User: What is the target, and where does the nanobody sit on it?

Reply: It is a helix-turn-helix transcriptional regulator from Alphaproteobacteria, possibly just one domain. The site spans parts of several helices, adjoining loops and a strand near the C-terminus.

User: Here are the sequences, each numbered sequentially, without antibody numbering.

Target: MVPVQSKMARAGLGLQVVQVAKLAKVAHTTILRFERGEELKPRTVEAIQRAYEAAGIEFLNGDGPGVRLTR

Starting nanobody: QVQLVESGGGLVQAGGSLRLSCTASGYTSGIYKEAWYRQAPGKERELVAAIFGRGLLLYADSVKGRFTISRDNTKNTVSLQMDSLKPEDTAVYYCNARSWDRLRGEILEFWGQGTQVTVSS

This is the structural model for those sequences.
């Protein structure tokens, strides 16, 4: 998962940074830092990605970064 | 489109319980997230609880452990069971749904009319 995909996922889910942070069990500043391009530990990025996937996001890693909303 | 109809609001004493219901009709197949919001006088609207298509739940800290969101897919109904009510829970409660409109290529957001919950001390 890359920063732009986090922005896409949040927009699709209608969630604020604070709400995503609650789902991922991280500080909301961690989400902000990631989305600004700061490199995080792989385990931290994975925790955020798992929260999005549990909320119904599928990450697409083809020729460009993308997300899919699932039911 | 999608219509949301809320019910179950009213006046209740502190420590009491209410159950809000929200029934969705129309093109409901695109709904991927449902939520309850509330707005007290002079405050911004806040998320109370959300339920996602895969059953993941999200609660505001102020209601966790007291409120329970649930969905009945056979009736297209989302409910909010509110227990141990406090005067601070007094607000207009709104049902909300987000839907993917495949034909328009758009995410659409729908709101109910709101139902008043008043908790007396």
């Amino acid at each position: 998962m890359v920063p732009v995909q986090s922005k896409m996922a949040r927009a699709g889910l209608g969630l604020q940074v604070v709400q995503v942070a609650k789902l991922a069990k991280v500080a909301h500043t961690t989400i902000l830092r990631f989305e600004r391009g700061e490199e995080l530990k792989p385990r931290t990025v994975e925790a955020i990605q798992r929260a999005y996937e549990a909320a119904g996001i599928e990450f697409l890693n083809g020729d460009g970064p993308g997300v899919r909303l699932t039911r | 489109q999608v219509q949301l109809v809320e019910s179950g609001g009213g006046l209740v004493q502190a420590g009491g319980s209410l159950r809000l219901s929200c029934t969705a009709s129309g093109y409901t197949s695109g709904i991927y997230k449902e939520a309850w919001y509330r707005q007290a006088p002079g405050k911004e609207r806040e998320l109370v609880a959300a339920i996602f298509g895969r059953g993941l739940l999200l609660y505001a800290d102020s209601v966790k452990g007291r409120f329970t969101i649930s969905r009945d897919n056979t009736k297209n109904t989302v409910s909010l069971q509110m227990d141990s009510l406090k005067p601070e829970d007094t607000a207009v409660y709104y049902c909300n749904a987000r839907s993917w409109d495949r034909l328009r290529g758009e995410i659409l957001e729908f709101w109910g009319q709101g139902t008043q919950v008043t908790v007396s001390s």

Reply: Every structure and binding effect discussed here is computed, not measured. Each candidate is compared with the template, the best design so far. Mutations are always in the nanobody, and the residues they contact belong to the target.

User: What does isoleucine 31 to phenylalanine do in CDR1?

Reply: The modelled interface improves, and this becomes the template. Ile31 only grazes target Arg71, whereas Phe31 hydrogen-bonds to it through the backbone. Nanobody Arg98 also gains a bond to the Gly12 backbone, though some nearby packing is lost. The ring may act indirectly, by repositioning the loop.

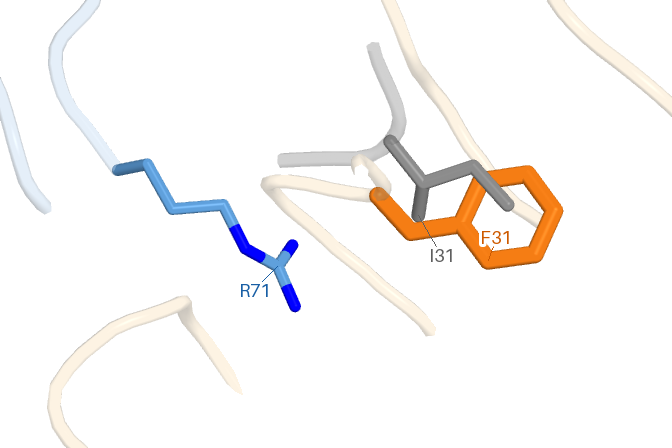
Isoleucine 31 to phenylalanine beside Arg71, with the old side chain gray, the new one orange and target residues blue. These views use one predicted model apiece and draw its polar contacts as dashes; the text goes by what most predictions agree on, which may be fewer bonds.

User: What about tyrosine 32 to asparagine, with leucines 56 and 58 both to phenylalanine?

Reply: This candidate is inferior by the score. Both CDR2 phenylalanines keep the leucines' partners, but Asn32 trades the tyrosine's Gly12 backbone bond and Leu69 packing for a bond to the Thr70 backbone. That exchange is a plausible cause, though it is not isolated.

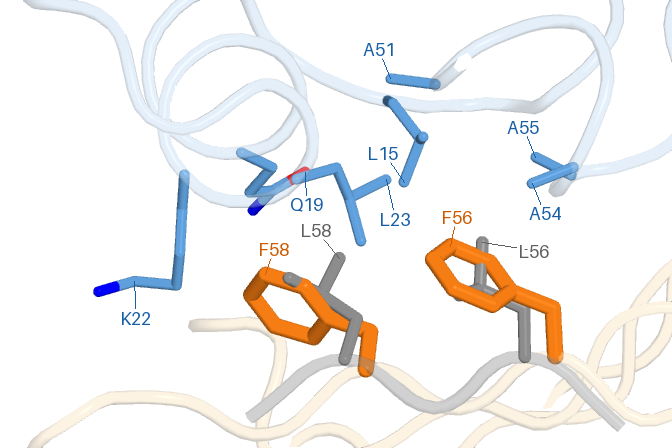
Leucines 56 and 58 to phenylalanine near target Gln19, Lys22, Leu23, Ala54 and Ala55.

User: And leucine 56 to proline alone?

Reply: It is predicted to be harmful. Leu56 covers a hydrophobic patch formed by Leu23, Ala54 and Ala55, while proline reaches only Ala54. Its short ring probably leaves the patch underfilled.

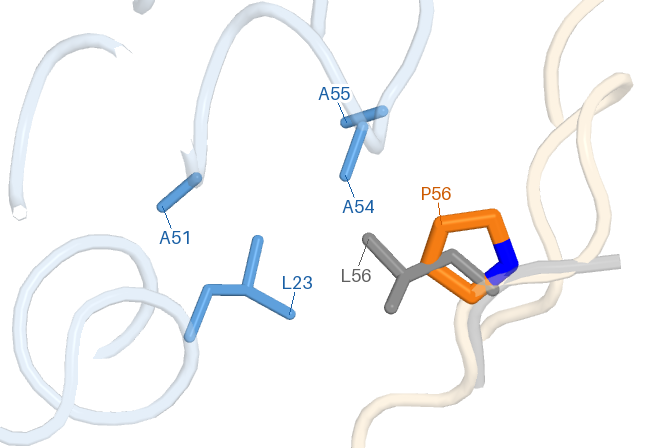
Leucine 56 to proline near target Leu23, Ala54 and Ala55.

User: Suppose CDR2 takes arginine 54 to tyrosine, leucine 56 to glutamine and tyrosine 59 to arginine.

Reply: The modelled interface deteriorates sharply, and no reliable binding arrangement emerges. Arg54 and Tyr59 make only marginal contact in the template. Replacing Leu56 with polar glutamine could suit the hydrophobic patch poorly, but the three effects cannot be separated.

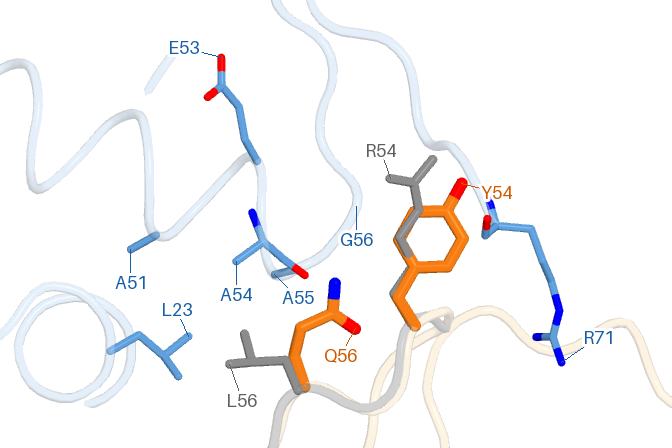
Leucine 56 to glutamine and arginine 54 to tyrosine, overlaid on the template's pose near target Leu23, Ala54, Ala55 and Arg71.

User: How does arginine 54 to lysine fare?

Reply: It is predicted to be harmless, with no gain, so the template stays. The arginine brushes target Arg71, while lysine keeps the positive charge and rests against Gly56.

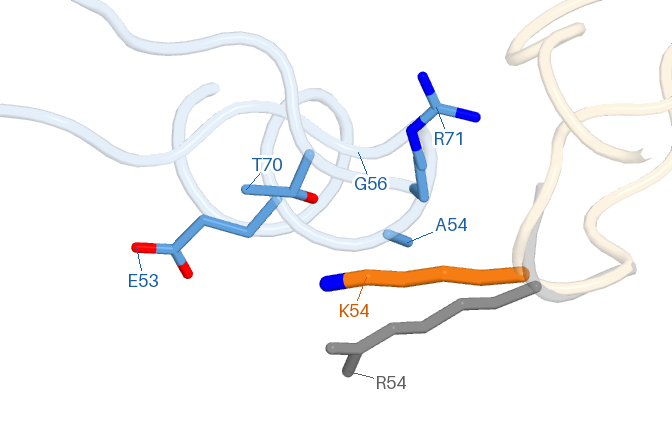
Arginine 54 to lysine near target Gly56, Thr70 and Arg71.

User: What about arginine 54 to tyrosine, leucine 57 to methionine and arginine 98 to serine?

Reply: Expect a much weaker binder, which the prediction cannot place with confidence. Arg54 and Leu57 are peripheral, but Arg98 in CDR3 bonds to the Ala11 and Gly12 backbones and packs against Leu13. Serine probably cannot reach that far. However, Tyr54 appears in both unplaced candidates, so it is also suspect.

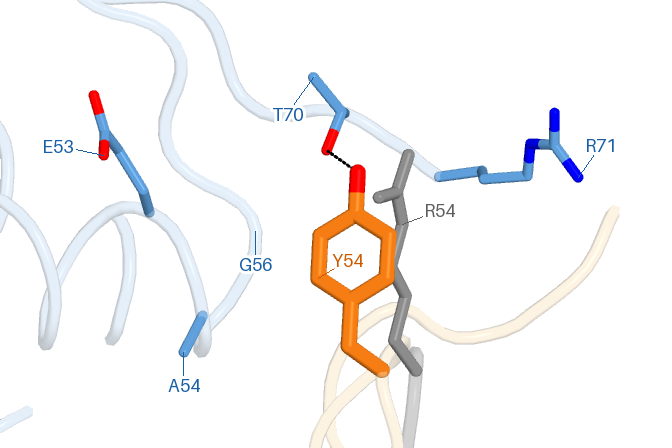
Arginine 54 to tyrosine near target Gly56, Thr70 and Arg71.

User: Does phenylalanine 52 to leucine matter?

Reply: The modelled interface holds steady, and the template is kept. The ring touches Leu13, Leu15 and Ala55, and leucine retains only Ala55. Nanobody Gly53 gains a backbone-to-backbone bond with Ala55, which may offset the lost packing.

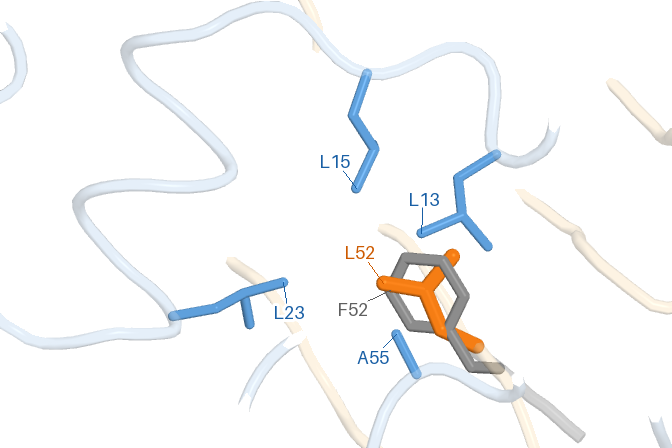
Phenylalanine 52 to leucine near target Leu13, Leu15 and Ala55.

User: And serine 99 to aspartate, in CDR3?

Reply: This is predicted to be helpful and joins Phe31 in the template. Serine has no lasting contact, whereas aspartate forms a salt bridge with Arg71, the likely source of the gain. Nanobody Trp100 also settles against Thr70, while Ile107 loses its packing on Gly12 and Leu69.

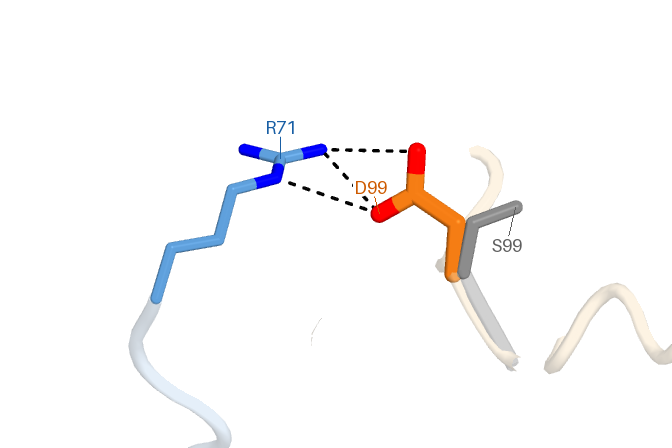
Serine 99 to aspartate beside target Arg71.

User: What happens with leucine 58 to tryptophan?

Reply: It is about level by the score and is not adopted. Tryptophan keeps the packing against Gln19, Lys22 and Leu23 and adds a bond to the Gln19 backbone. Nanobody Lys64 now lies near target Lys22, however, and repulsion may cancel the benefit.

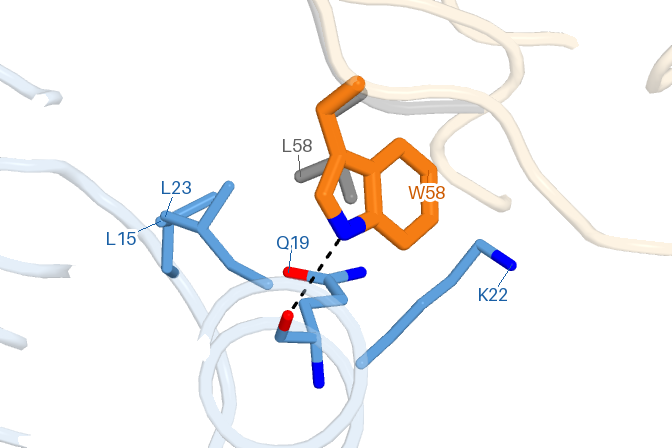
Leucine 58 to tryptophan near target Gln19, Lys22 and Leu23.

User: What does arginine 54 to lysine do on this template?

Reply: Again the predicted effect is neutral, and arginine stays. Here it touches Gly56 and hydrogen-bonds to Thr70. Lysine keeps only the Gly56 contact, suggesting that the bond contributes little.

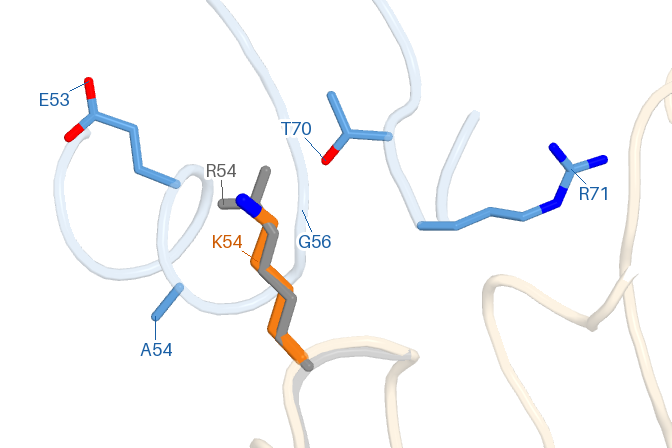
Arginine 54 to lysine beside target Gly56 and Thr70.

User: Suppose we combine phenylalanine 52 to leucine, leucine 58 to tryptophan and tyrosine 59 to isoleucine.

Reply: The candidate is expected to be a stronger binder, and all three enter the template. Leu52 again touches just Ala55, with the neighbouring Gly53 backbone bond, and Trp58 again bonds to Gln19. Position 59 goes from grazing Lys22 to bonding with it through the nanobody backbone. The first two mutations are neutral separately, so either Ile59 or the combination may be responsible.

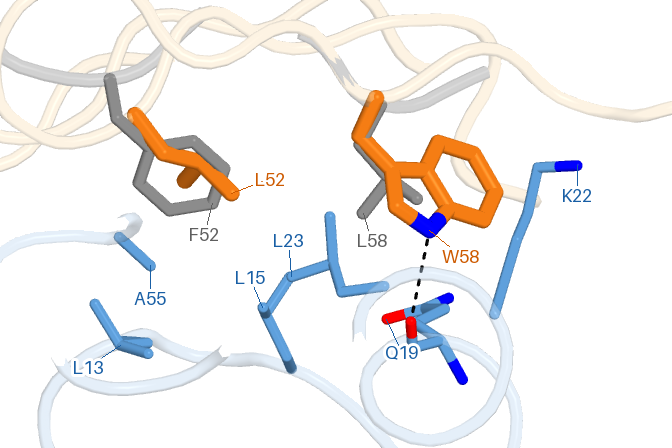
Leucine 58 to tryptophan and phenylalanine 52 to leucine near target Gln19, Lys22, Leu23 and Ala55.

User: What about leucine 52 to valine, leucine 56 to isoleucine and isoleucine 107 to leucine?

Reply: The modelled interface deteriorates greatly. Val52 still touches Ala55, but Ile56 loses the hydrophobic patch, and Leu107 only skims Gly12 and Leu69, where the template's isoleucine packs. Nanobody Gly53, Ile59 and Arg98 each lose a hydrogen bond, although Arg54 gains one. All three mutations preserve hydrophobicity, so shape probably matters.

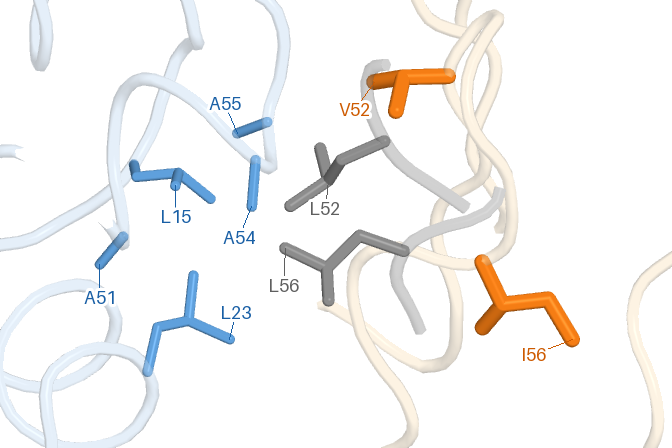
Leucine 56 to isoleucine and leucine 52 to valine near target Leu15, Leu23, Ala54 and Ala55.

User: And leucine 57 to isoleucine?

Reply: It makes no real difference by the score, so the template stands. Leucine scarcely reaches Leu23 and isoleucine has no steady partner, so little seems to be at stake.

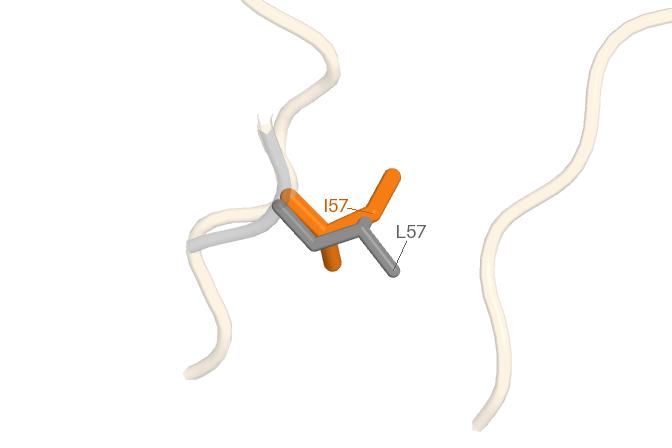
Leucine 57 to isoleucine, with no target residue close enough to draw.

User: How do tyrosine 32 to isoleucine, leucine 52 to isoleucine and aspartate 99 to serine fare together?

Reply: They are predicted to be harmful. Ile52 adds contact with Leu15, but Ile32 exchanges Gly12 and Leu69 for Leu13, and Ser99 gives up the Arg71 salt bridge. Nanobody Lys33 and Gly53 each lose a bond too. Several losses could share the blame.

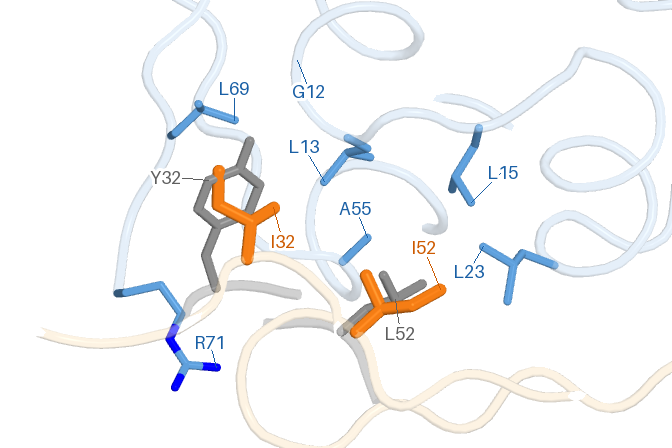
Tyrosine 32 and leucine 52 to isoleucine near target Gly12, Leu13, Leu15, Ala55 and Leu69.

User: What does glycine 30 to glutamine do?

Reply: The modelled interface is no better or worse, and glycine stays. A glancing contact with Arg71 becomes a bond from the nanobody backbone. The contacts do not explain why this brings no gain.

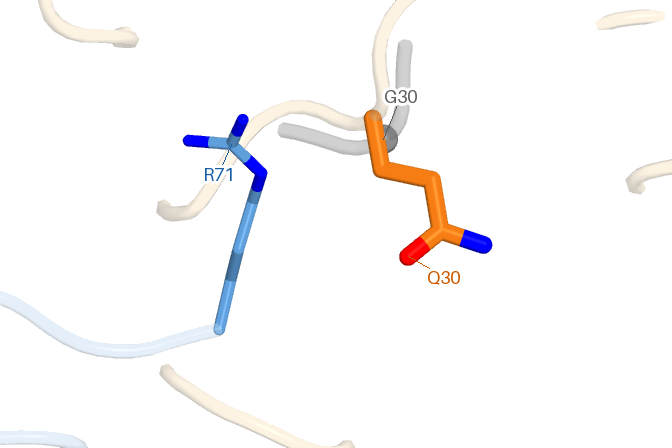
Glycine 30 to glutamine beside target Arg71.

User: And tyrosine 32 to valine by itself?

Reply: A weaker binder is expected. Valine only brushes Thr70 and Arg71, giving up the Gly12 backbone bond and the packing against Gly12 and Leu69. Together with the asparagine and isoleucine candidates, this suggests the position needs tyrosine's reach and hydrogen bonding.

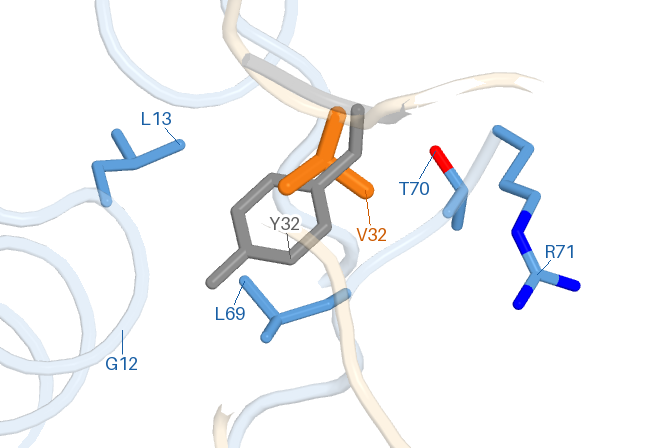
Tyrosine 32 to valine near target Gly12, Leu69, Thr70 and Arg71.

User: What about lysine 33 to isoleucine?

Reply: It is inferior by the score. Lysine's amino group bonds to the backbones of Leu13 and Gly14, where a helix gives way to a loop. Isoleucine merely leans on Leu13, which apparently cannot replace those bonds.

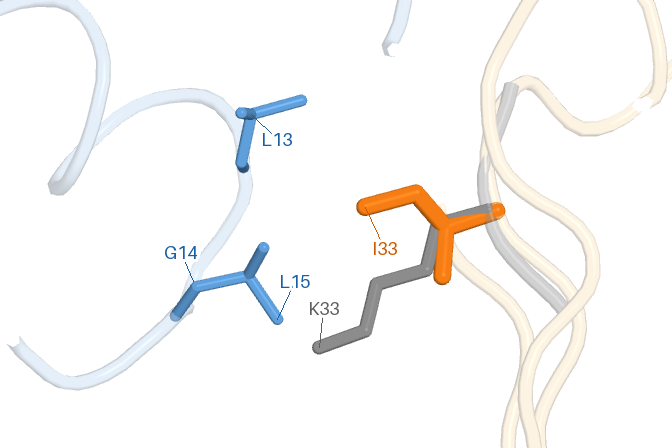
Lysine 33 to isoleucine near target Leu13 and Gly14.

User: And tryptophan 58 to valine?

Reply: The modelled interface deteriorates. Valine keeps Leu23 but loses Gln19 and Lys22, and contacts gained by nanobody Ser29 and Leu52 do not compensate. Leucine and tryptophan both span all three residues, so valine is probably too short.

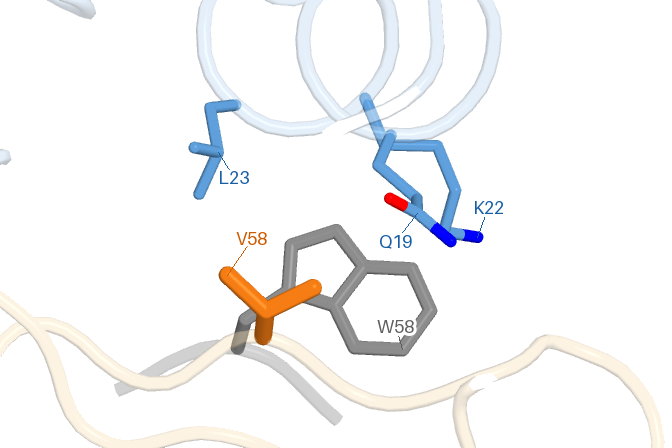
Tryptophan 58 to valine near target Gln19, Lys22 and Leu23.

User: Which design comes out best overall?

Reply: The template carrying Phe31, Leu52, Trp58, Ile59 and Asp99. It is far superior to the start by the score, though its predicted interface is only moderately confident.

Final nanobody: QVQLVESGGGLVQAGGSLRLSCTASGYTSGFYKEAWYRQAPGKERELVAAILGRGLLWIADSVKGRFTISRDNTKNTVSLQMDSLKPEDTAVYYCNARDWDRLRGEILEFWGQGTQVTVSS

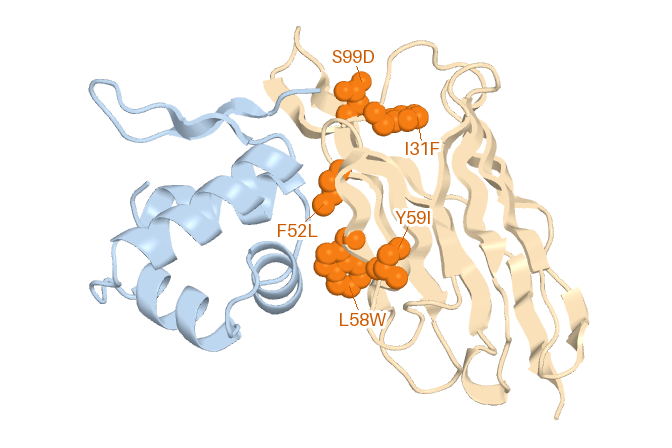
The final complex, with the target pale blue, the nanobody pale orange and side chains that differ from the start as orange spheres.

User: So what does this target want from a binder?

Reply: The predictions favor hydrogen-bond donors facing the target backbone from Ala11 to Gly14, supplied by nanobody Tyr32, Lys33 and probably Arg98. They favor leucine at 56 over the target's Leu23, Ala54 and Ala55, and leucine or tryptophan at 58 across Gln19, Lys22 and Leu23.

An acidic side chain at 99 suits target Arg71, and nanobody Asp61 similarly pairs with Lys22, though it is never varied. Phe31 is favored, as is Ile59 alongside Leu52 and Trp58. Nanobody positions 30 and 57 tolerate the single changes tried, and 54 accepts lysine.

The predictions argue against shortening the side chains at 32, 56 or 58, replacing Lys33 with a hydrophobic residue, or assuming that similar hydrophobic residues are interchangeable.